Q: The target is ribosome maturation factor RimM from Alphaproteobacteria: MKKELIHVGKFGKPLGLKGEVRIIMFLENIDVFKKLDPYLDSYGKKNWIFEYLKMNGEKLVGKLYNCNSRECVEKFCGHNIYVKKNSFPKIKKNQYYIHDLIDCNVININNKKIGKIKNIENYGAGNLINILKTNGEDFYIPMNEDNIYKINLKEKLIIINPIKGIIN

The starting design is a 68-residue minibinder: DSIKVVRKGNHVIIIIWVPYRAREGGRERDREAVIVLKIPYRRGVRTRRVRVRLPNGRERTFTVRLPQ

The two are predicted to dock like this:
Amino acid sequence: MKKELIHVGKFGKPLGLKGEVRIIMFLENIDVFKKLDPYLDSYGKKNWIFEYLKMNGEKLVGKLYNCNSRECVEKFCGHNIYVKKNSFPKIKKNQYYIHDLIDCNVININNKKIGKIKNIENYGAGNLINILKTNGEDFYIPMNEDNIYKINLKEKLIIINPIKGIIN
Amino acid sequence: DSIKVVRKGNHVIIIIWVPYRAREGGRERDREAVIVLKIPYRRGVRTRRVRVRLPNGRERTFTVRLPQ
């Protein structure tokens, strides 16, 4: 993995006829998202330059520079938005960025090895942690205090106590 | 209660928000648990039952409608 590119969002549907587009943000904090320039494609080559990013109700809306029509925006719908890892502001001690969790080892509160964090995903309901178990199967837990007991980034270790659903 | 169901390729992601009451510092507080499951997508399977043990010790059961 050559570059430290972090997947932070995705272009959604065009809004109106003048080049606005929904941005699906994978971060919870728009103020952090706005500071992450430059915004890149998955190869780190295309630079998405925003005239503005704003909240319209619960939706994040963006307008790209020199992209002033629905036809222009349609070329980018569904494209993923990345930034360099070093674009993130430094955080206070004992806090973490979600992307720092990727590849951390996962154990449960009984010290049983579960697997590794594969990805962070958001389906419109907050961040979900995708964990790849040692048996090759994966599952999701919500990123909240009910499911995550402790995070130790220095040791790349996450301790979980998930609320489990059982399907019959 | 709220349930969101998302199909992703050959899998279905089920997200359930469950309100419950919890005691914190001697007081009863309203809380919301979020449960997430991933199951295979199967044509013709219209519902699944999901059982959850909440942090307050109570169990809840949901019938979840799946995408066709």

Where do they meet?

A: The site includes the target's strand residues Glu121, Leu128, Asp138, Tyr140 and Pro142, its loop around Tyr123 and Ala125, and its tail from Ile163 to Asn168. The binder faces these mainly with its strands. Every residue numbered above 68 here is the target's. The interfaces are modelled and the binding effects predicted from them, with nothing measured.

Q: What happens with arginine in place of Glu32 and aspartate in place of Val34?

A: Predicted binding is about the same, so the starting sequence remains the working design. On the binder's third strand, either residue at 32 only grazes the target's Asp146, and Asp34 rests against Pro142 as valine does. Contacts along the target's tail rearrange, with no evident net benefit.

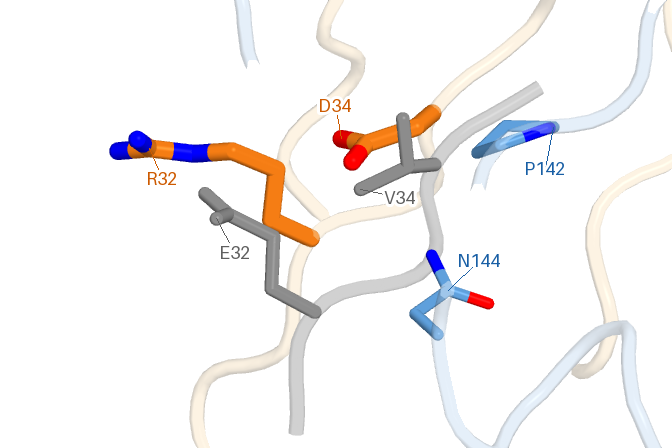
Aspartate in place of Val34 and arginine in place of Glu32, with old side chains gray, new ones orange, and the target's Pro142 and Asn144 blue. Dashes in these pictures mark polar contacts in a single prediction; the text counts only contacts that most of the models share.

Q: And phenylalanine in place of Val36, with isoleucine in place of Lys38?

A: That candidate comes out behind in the prediction. On the third strand, Val36 nestles among the target's Leu128, Tyr140 and Pro142, while Lys38 lies against Tyr140 and forms a salt bridge with Asp138. A ring at 36 may be too bulky, but the candidate cannot be placed reliably, so its contacts are unknown.

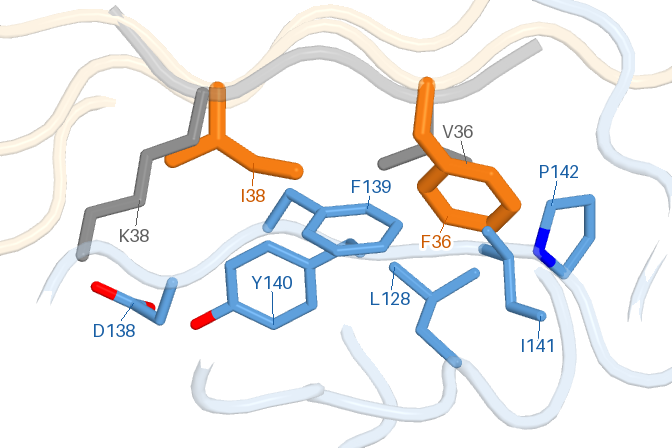
Phenylalanine in place of Val36 and isoleucine in place of Lys38, overlaid on the earlier pose beside the target's Leu128, Asp138, Tyr140 and Pro142.

Q: What about phenylalanine in place of Ile15 and leucine in place of Lys38?

A: The pair is predicted to diminish binding. Ile15, on the second strand, touches the target's Ala125 and Leu128. Phenylalanine needs more room there, and leucine at 38 cannot form a salt bridge, but without a dependable structure neither can be blamed.

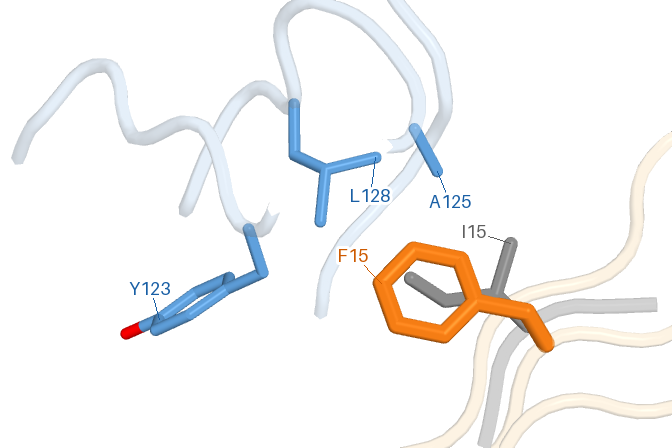
Phenylalanine in place of Ile15, near the target's Tyr123, Ala125 and Leu128.

Q: How about glutamate in place of Lys38, histidine in place of Arg48 and lysine in place of Arg51?

A: This candidate is less likely to bind, by the model. In the working design's fourth strand, Arg48 leans on the target's Ile167 and Arg51 shares a backbone hydrogen bond with Ile166. The new arrangement is uncertain, though repulsion between Glu38 and the target's Asp138 could contribute.

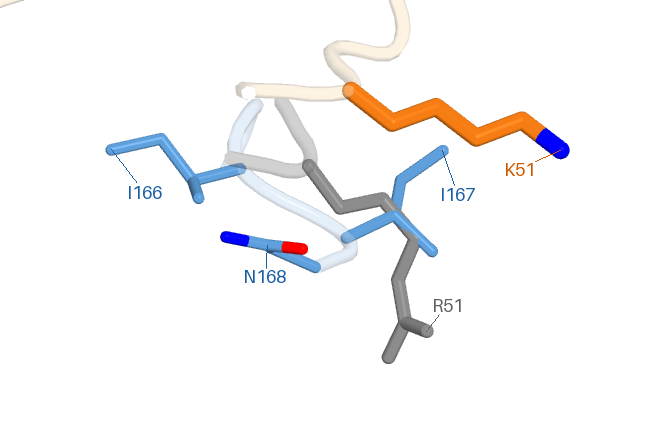
Lysine in place of Arg51, beside the target's Ile166, Ile167 and Asn168.

Q: Suppose there is phenylalanine in place of Val34 and valine in place of Arg51?

A: It is predicted to bind worse. The mutations enlarge the side chain facing the target's Pro142 and put a short, branched one where the binder's backbone pairs with the tail. No trustworthy placement emerges to show which matters.

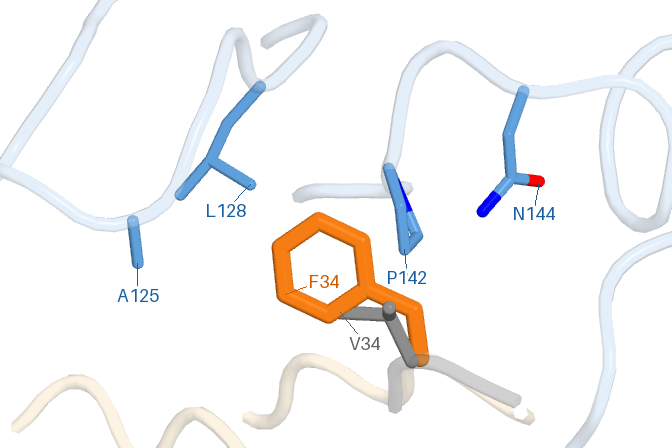
Phenylalanine in place of Val34, with the target's Ala125, Leu128, Pro142 and Asn144.

Q: What of arginine in place of Val6, histidine in place of Lys38 and isoleucine in place of Val50?

A: Together they are predicted to be harmful, and the working design is still the original. Val6, on the first strand, sits against the target's Tyr123, while Val50, on the fourth, merely brushes the tail. Adding charge at a nonpolar contact or giving up Lys38's salt bridge might be costly, but the modelled complex is too uncertain to say.

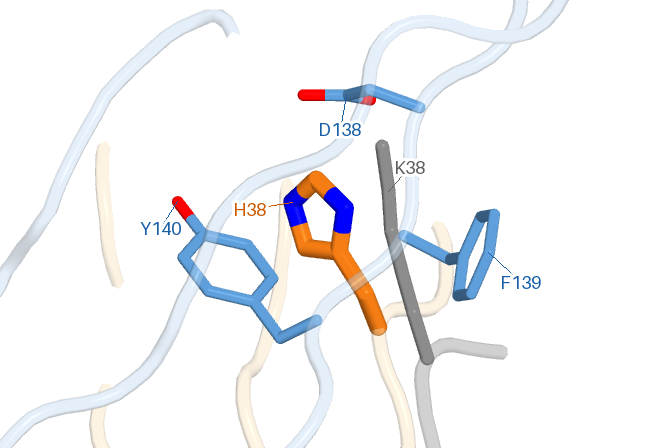
Histidine in place of Lys38, near the target's Asp138, Phe139 and Tyr140.

Q: And phenylalanine in place of Lys38?

A: It comes out ahead in the prediction and becomes the working design. The salt bridge disappears, but Phe38 still lies against the target's Asp138 and Tyr140. A broad, rigid ring plausibly covers the tyrosine better than a flexible lysine does. The salt bridge thus looks dispensable, and the earlier setbacks involving position 38 may owe something to their accompanying mutations.

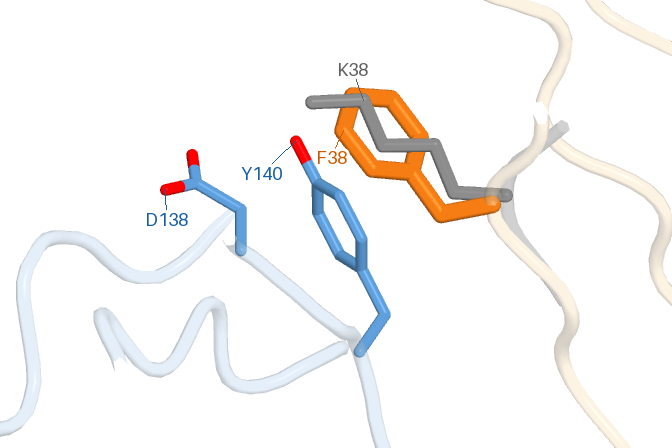
Phenylalanine in place of Lys38, beside the target's Asp138 and Tyr140.

Q: From there, what does arginine in place of Lys8 do?

A: The mutation is predicted to diminish binding. Lys8, on the first strand, forms a salt bridge with the target's Glu121 and a hydrogen bond with Tyr140. Arginine keeps both and adds a hydrogen bond to Tyr123, so the contacts do not explain the decline.

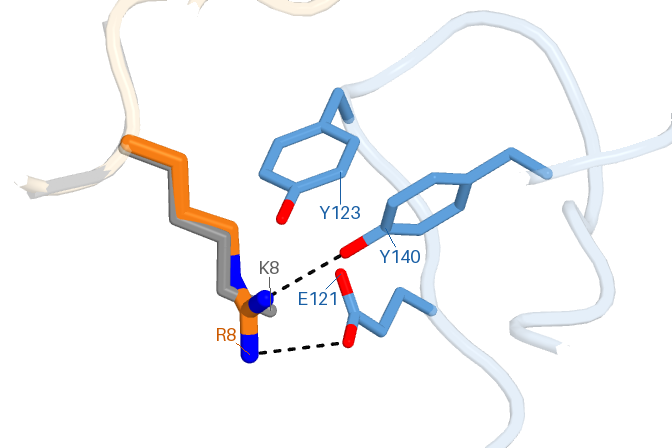
Arginine in place of Lys8, with the target's Glu121, Tyr123 and Tyr140.

Q: How does tyrosine in place of Leu37 fare?

A: By the model, that candidate is less likely to bind. Leu37 reaches from the third strand to Gly165 and Ile167 in the target's tail. A larger ring with a polar tip may fit poorly there, although no reliable structure is available to confirm it.

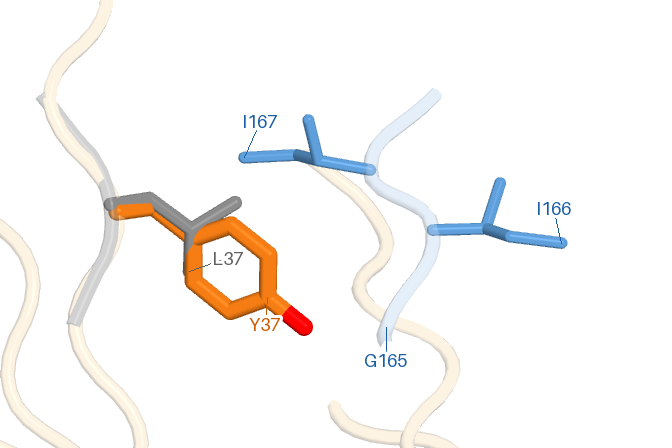
Tyrosine in place of Leu37, near the target's Gly165, Ile166 and Ile167.

Q: What about phenylalanine in place of Trp17, alanine in place of Val34 and methionine in place of Phe38?

A: This one comes out far behind in the prediction. Trp17, on the second strand, meets the target's Ala125, Val34 meets Pro142, and Phe38 covers Asp138 and Tyr140. Shrinking the first two and removing the ring at 38 may thin the packing, but where this candidate would sit is unclear.

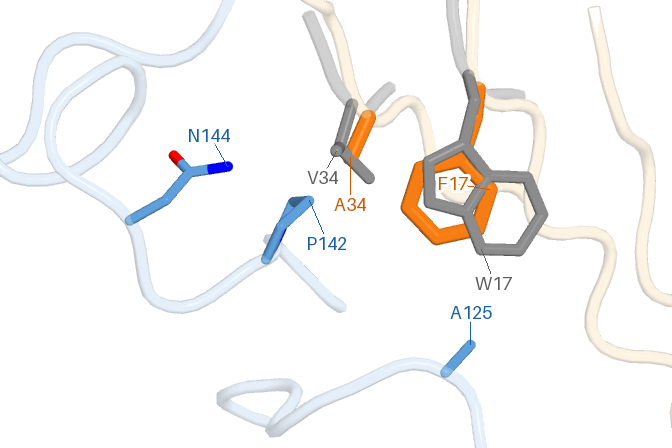
Alanine in place of Val34 and phenylalanine in place of Trp17, with the target's Ala125, Pro142 and Asn144.

Q: And histidine in place of Lys8?

A: It is predicted to bind worse, so lysine stays. His8 touches and hydrogen-bonds to the target's Tyr123, but the links to Glu121 and Tyr140 go, as does the contact between the binder's Ile15 and Ala125. Shorter and mostly uncharged, histidine is probably a poor partner for Glu121, though the arginine result suggests charge alone is not enough.

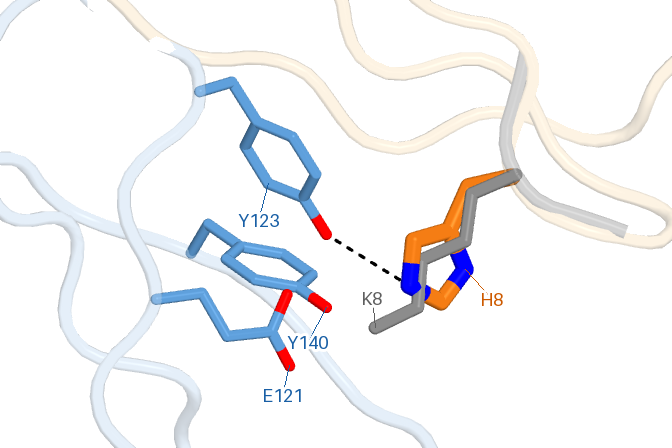
Histidine in place of Lys8, beside the target's Glu121, Tyr123 and Tyr140.

Q: What happens with serine in place of Trp17 and tyrosine in place of Ile35?

A: The candidate is predicted to bind far better, and both mutations join Phe38 in the working design. Ser17 gives up tryptophan's contact with the target's Ala125 and finds no lasting replacement. On the third strand, Tyr35 keeps isoleucine's contact with Ile163 and extends to Gly165 and Ile166.

Nearby, the binder's Leu37 shifts from Gly165 and Ile167 to Ile166, Arg51 gains packing and a backbone hydrogen bond with Ile167, and Val36 loses touch with Tyr140. A closer fit to the target's tail is a plausible explanation, but removing the bulky tryptophan could also matter.

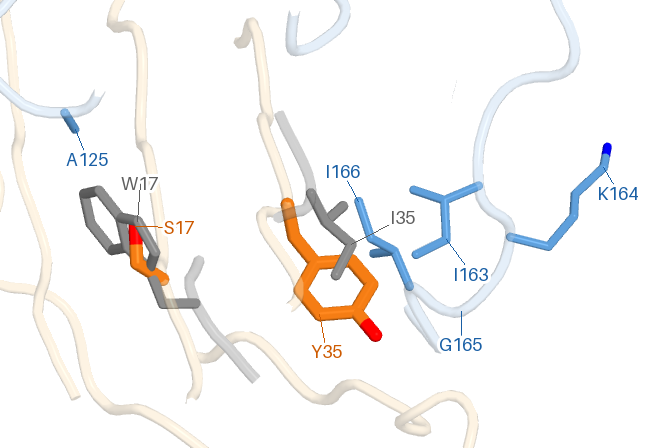
Tyrosine in place of Ile35 and serine in place of Trp17, with the target's Ala125 and Ile163 through Ile166.

Q: How about asparagine in place of Ile13?

A: That is predicted to be very harmful. Ile13, on the second strand, lies against the target's Tyr123 and Tyr140. Asparagine retains only Tyr140, and the binder's Lys8 loses its hydrogen bond to that residue. These aromatic rings seem to need a hydrophobic neighbor, which may also help keep the nearby polar contact aligned.

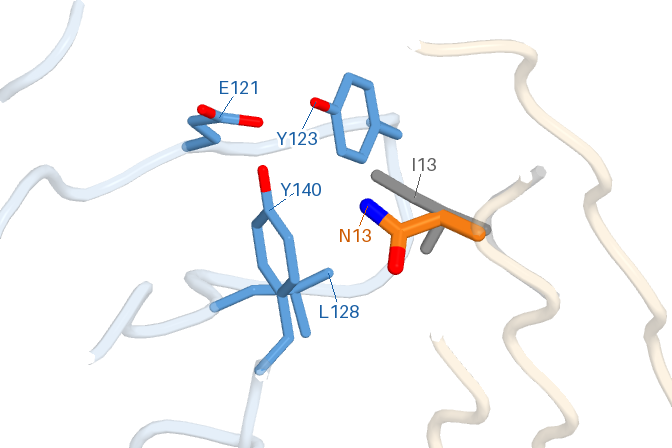
Asparagine in place of Ile13, among the target's Glu121, Tyr123, Leu128 and Tyr140.

Q: And lysine in place of Ile15, phenylalanine in place of Tyr35 and isoleucine in place of Val36?

A: The model makes this candidate much less likely to bind. In the working design, Ile15 touches the target's Tyr123 and Leu128, Val36 touches Leu128 and Pro142, and Tyr35 lines the tail. Burying a charge beside Leu128 is a reasonable suspect. With no credible placement, however, the lost hydroxyl at 35 and added bulk at 36 remain possible causes.

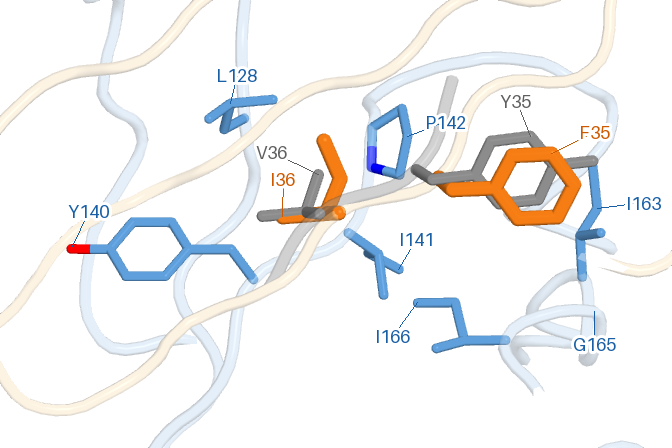
Isoleucine in place of Val36 and phenylalanine in place of Tyr35, near the target's Leu128, Pro142, Ile163 and Ile166.

Q: What does arginine in place of Pro19 do?

A: It is predicted to be harmless, with no real gain, and is not carried forward. Neither residue at this second-strand position keeps up contact with the target, which may be why such different chemistry matters so little.

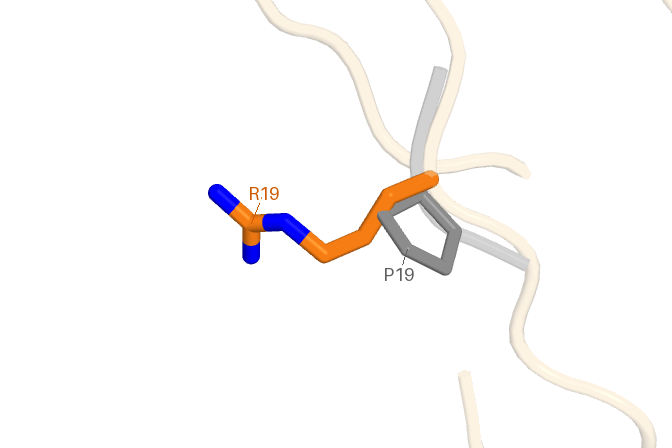
Arginine in place of Pro19, with no target residue near enough to show.

Q: And alanine in place of Arg51?

A: The two come out about level in the prediction, so arginine stays. Alanine preserves the packing and backbone hydrogen bond with the target's Ile167, and its backbone also bonds to Asn168. This position appears to work mainly through its main chain, with little need for a long, charged side chain.

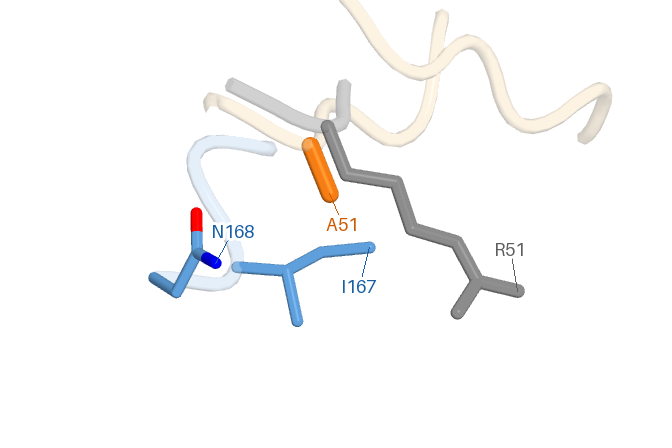
Alanine in place of Arg51, beside the target's Ile167 and Asn168.

Q: What about glutamate in place of Phe38?

A: The candidate is predicted to bind worse. Glutamate still touches the target's Tyr140, but brings a negative charge close to Asp138, where phenylalanine offers a neutral surface. Repulsion and loss of the ring may both contribute.

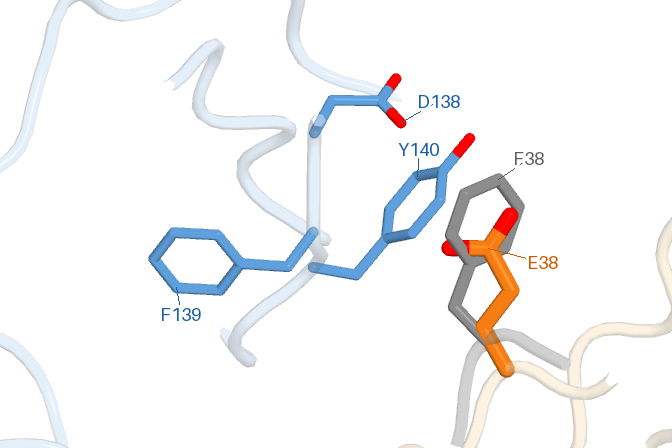
Glutamate in place of Phe38, with the target's Asp138, Phe139 and Tyr140.

Q: How about threonine in place of Ser17, isoleucine in place of Ala33 and glutamine in place of Val34?

A: Together they are predicted to boost binding, and all enter the working design. Thr17, like serine, has no persistent target contact. On the third strand, Ile33 settles against the target's Ile163, which alanine hardly reaches. Gln34 keeps the contact with Pro142 and adds a hydrogen bond to the backbone of Ala125. The added nonpolar surface and the amide could both help, but no mutation is tested alone.

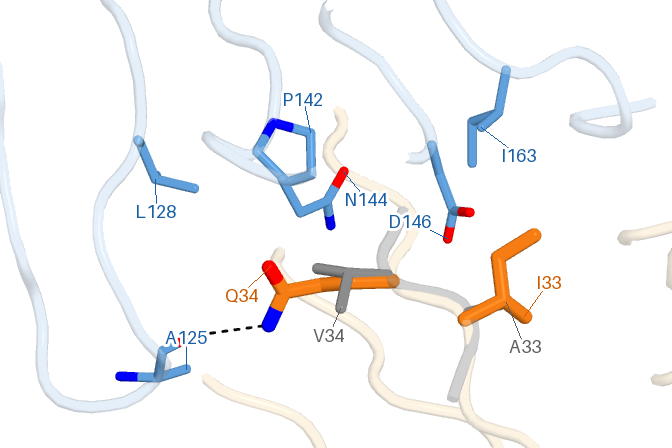
Glutamine in place of Val34 and isoleucine in place of Ala33, near the target's Ala125, Pro142 and Ile163.

Q: Which design is best overall?

A: That last candidate, which comes out far ahead of the start in the prediction and has a confidently modelled interface. It carries Thr17, Ile33, Gln34, Tyr35 and Phe38: DSIKVVRKGNHVIIIITVPYRAREGGRERDREIQYVLFIPYRRGVRTRRVRVRLPNGRERTFTVRLPQ

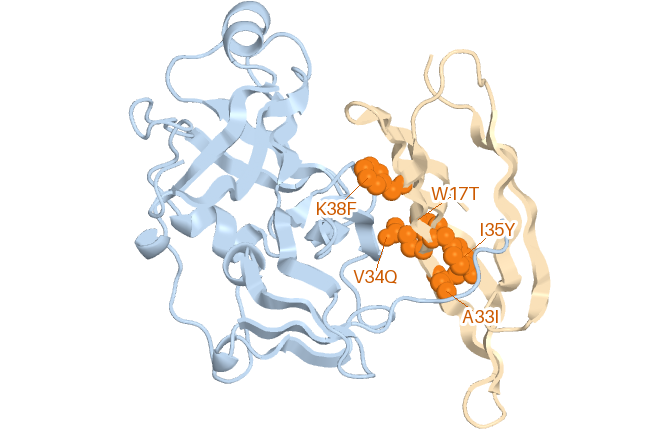
The whole final complex, with the target pale blue, the binder pale orange, and side chains that differ from the start as orange spheres.

Q: So what does this target want from a binder?

A: The predictions favor a largely hydrophobic set of strands with well-placed polar partners. Around the target's Tyr123, Leu128 and Tyr140, they favor isoleucine at binder position 13, phenylalanine at 38, and lysine at 8 to pair with Glu121, each supported by single mutations. Aliphatic residues at 6, 15 and 36 complete that surface, though the evidence there comes from combined mutations.

Along the target's tail, they favor leucine at 37 and a fourth strand whose backbone can pair at 51 and 53. Tyrosine at 35, isoleucine at 33, glutamine at 34 and a small residue at 17 are favored in the combinations tried.

The predictions argue against asparagine at 13, a negative charge at 38, tyrosine at 37, and arginine or histidine at 8. Less certainly, they also discourage putting charge or extra bulk against the target's Leu128.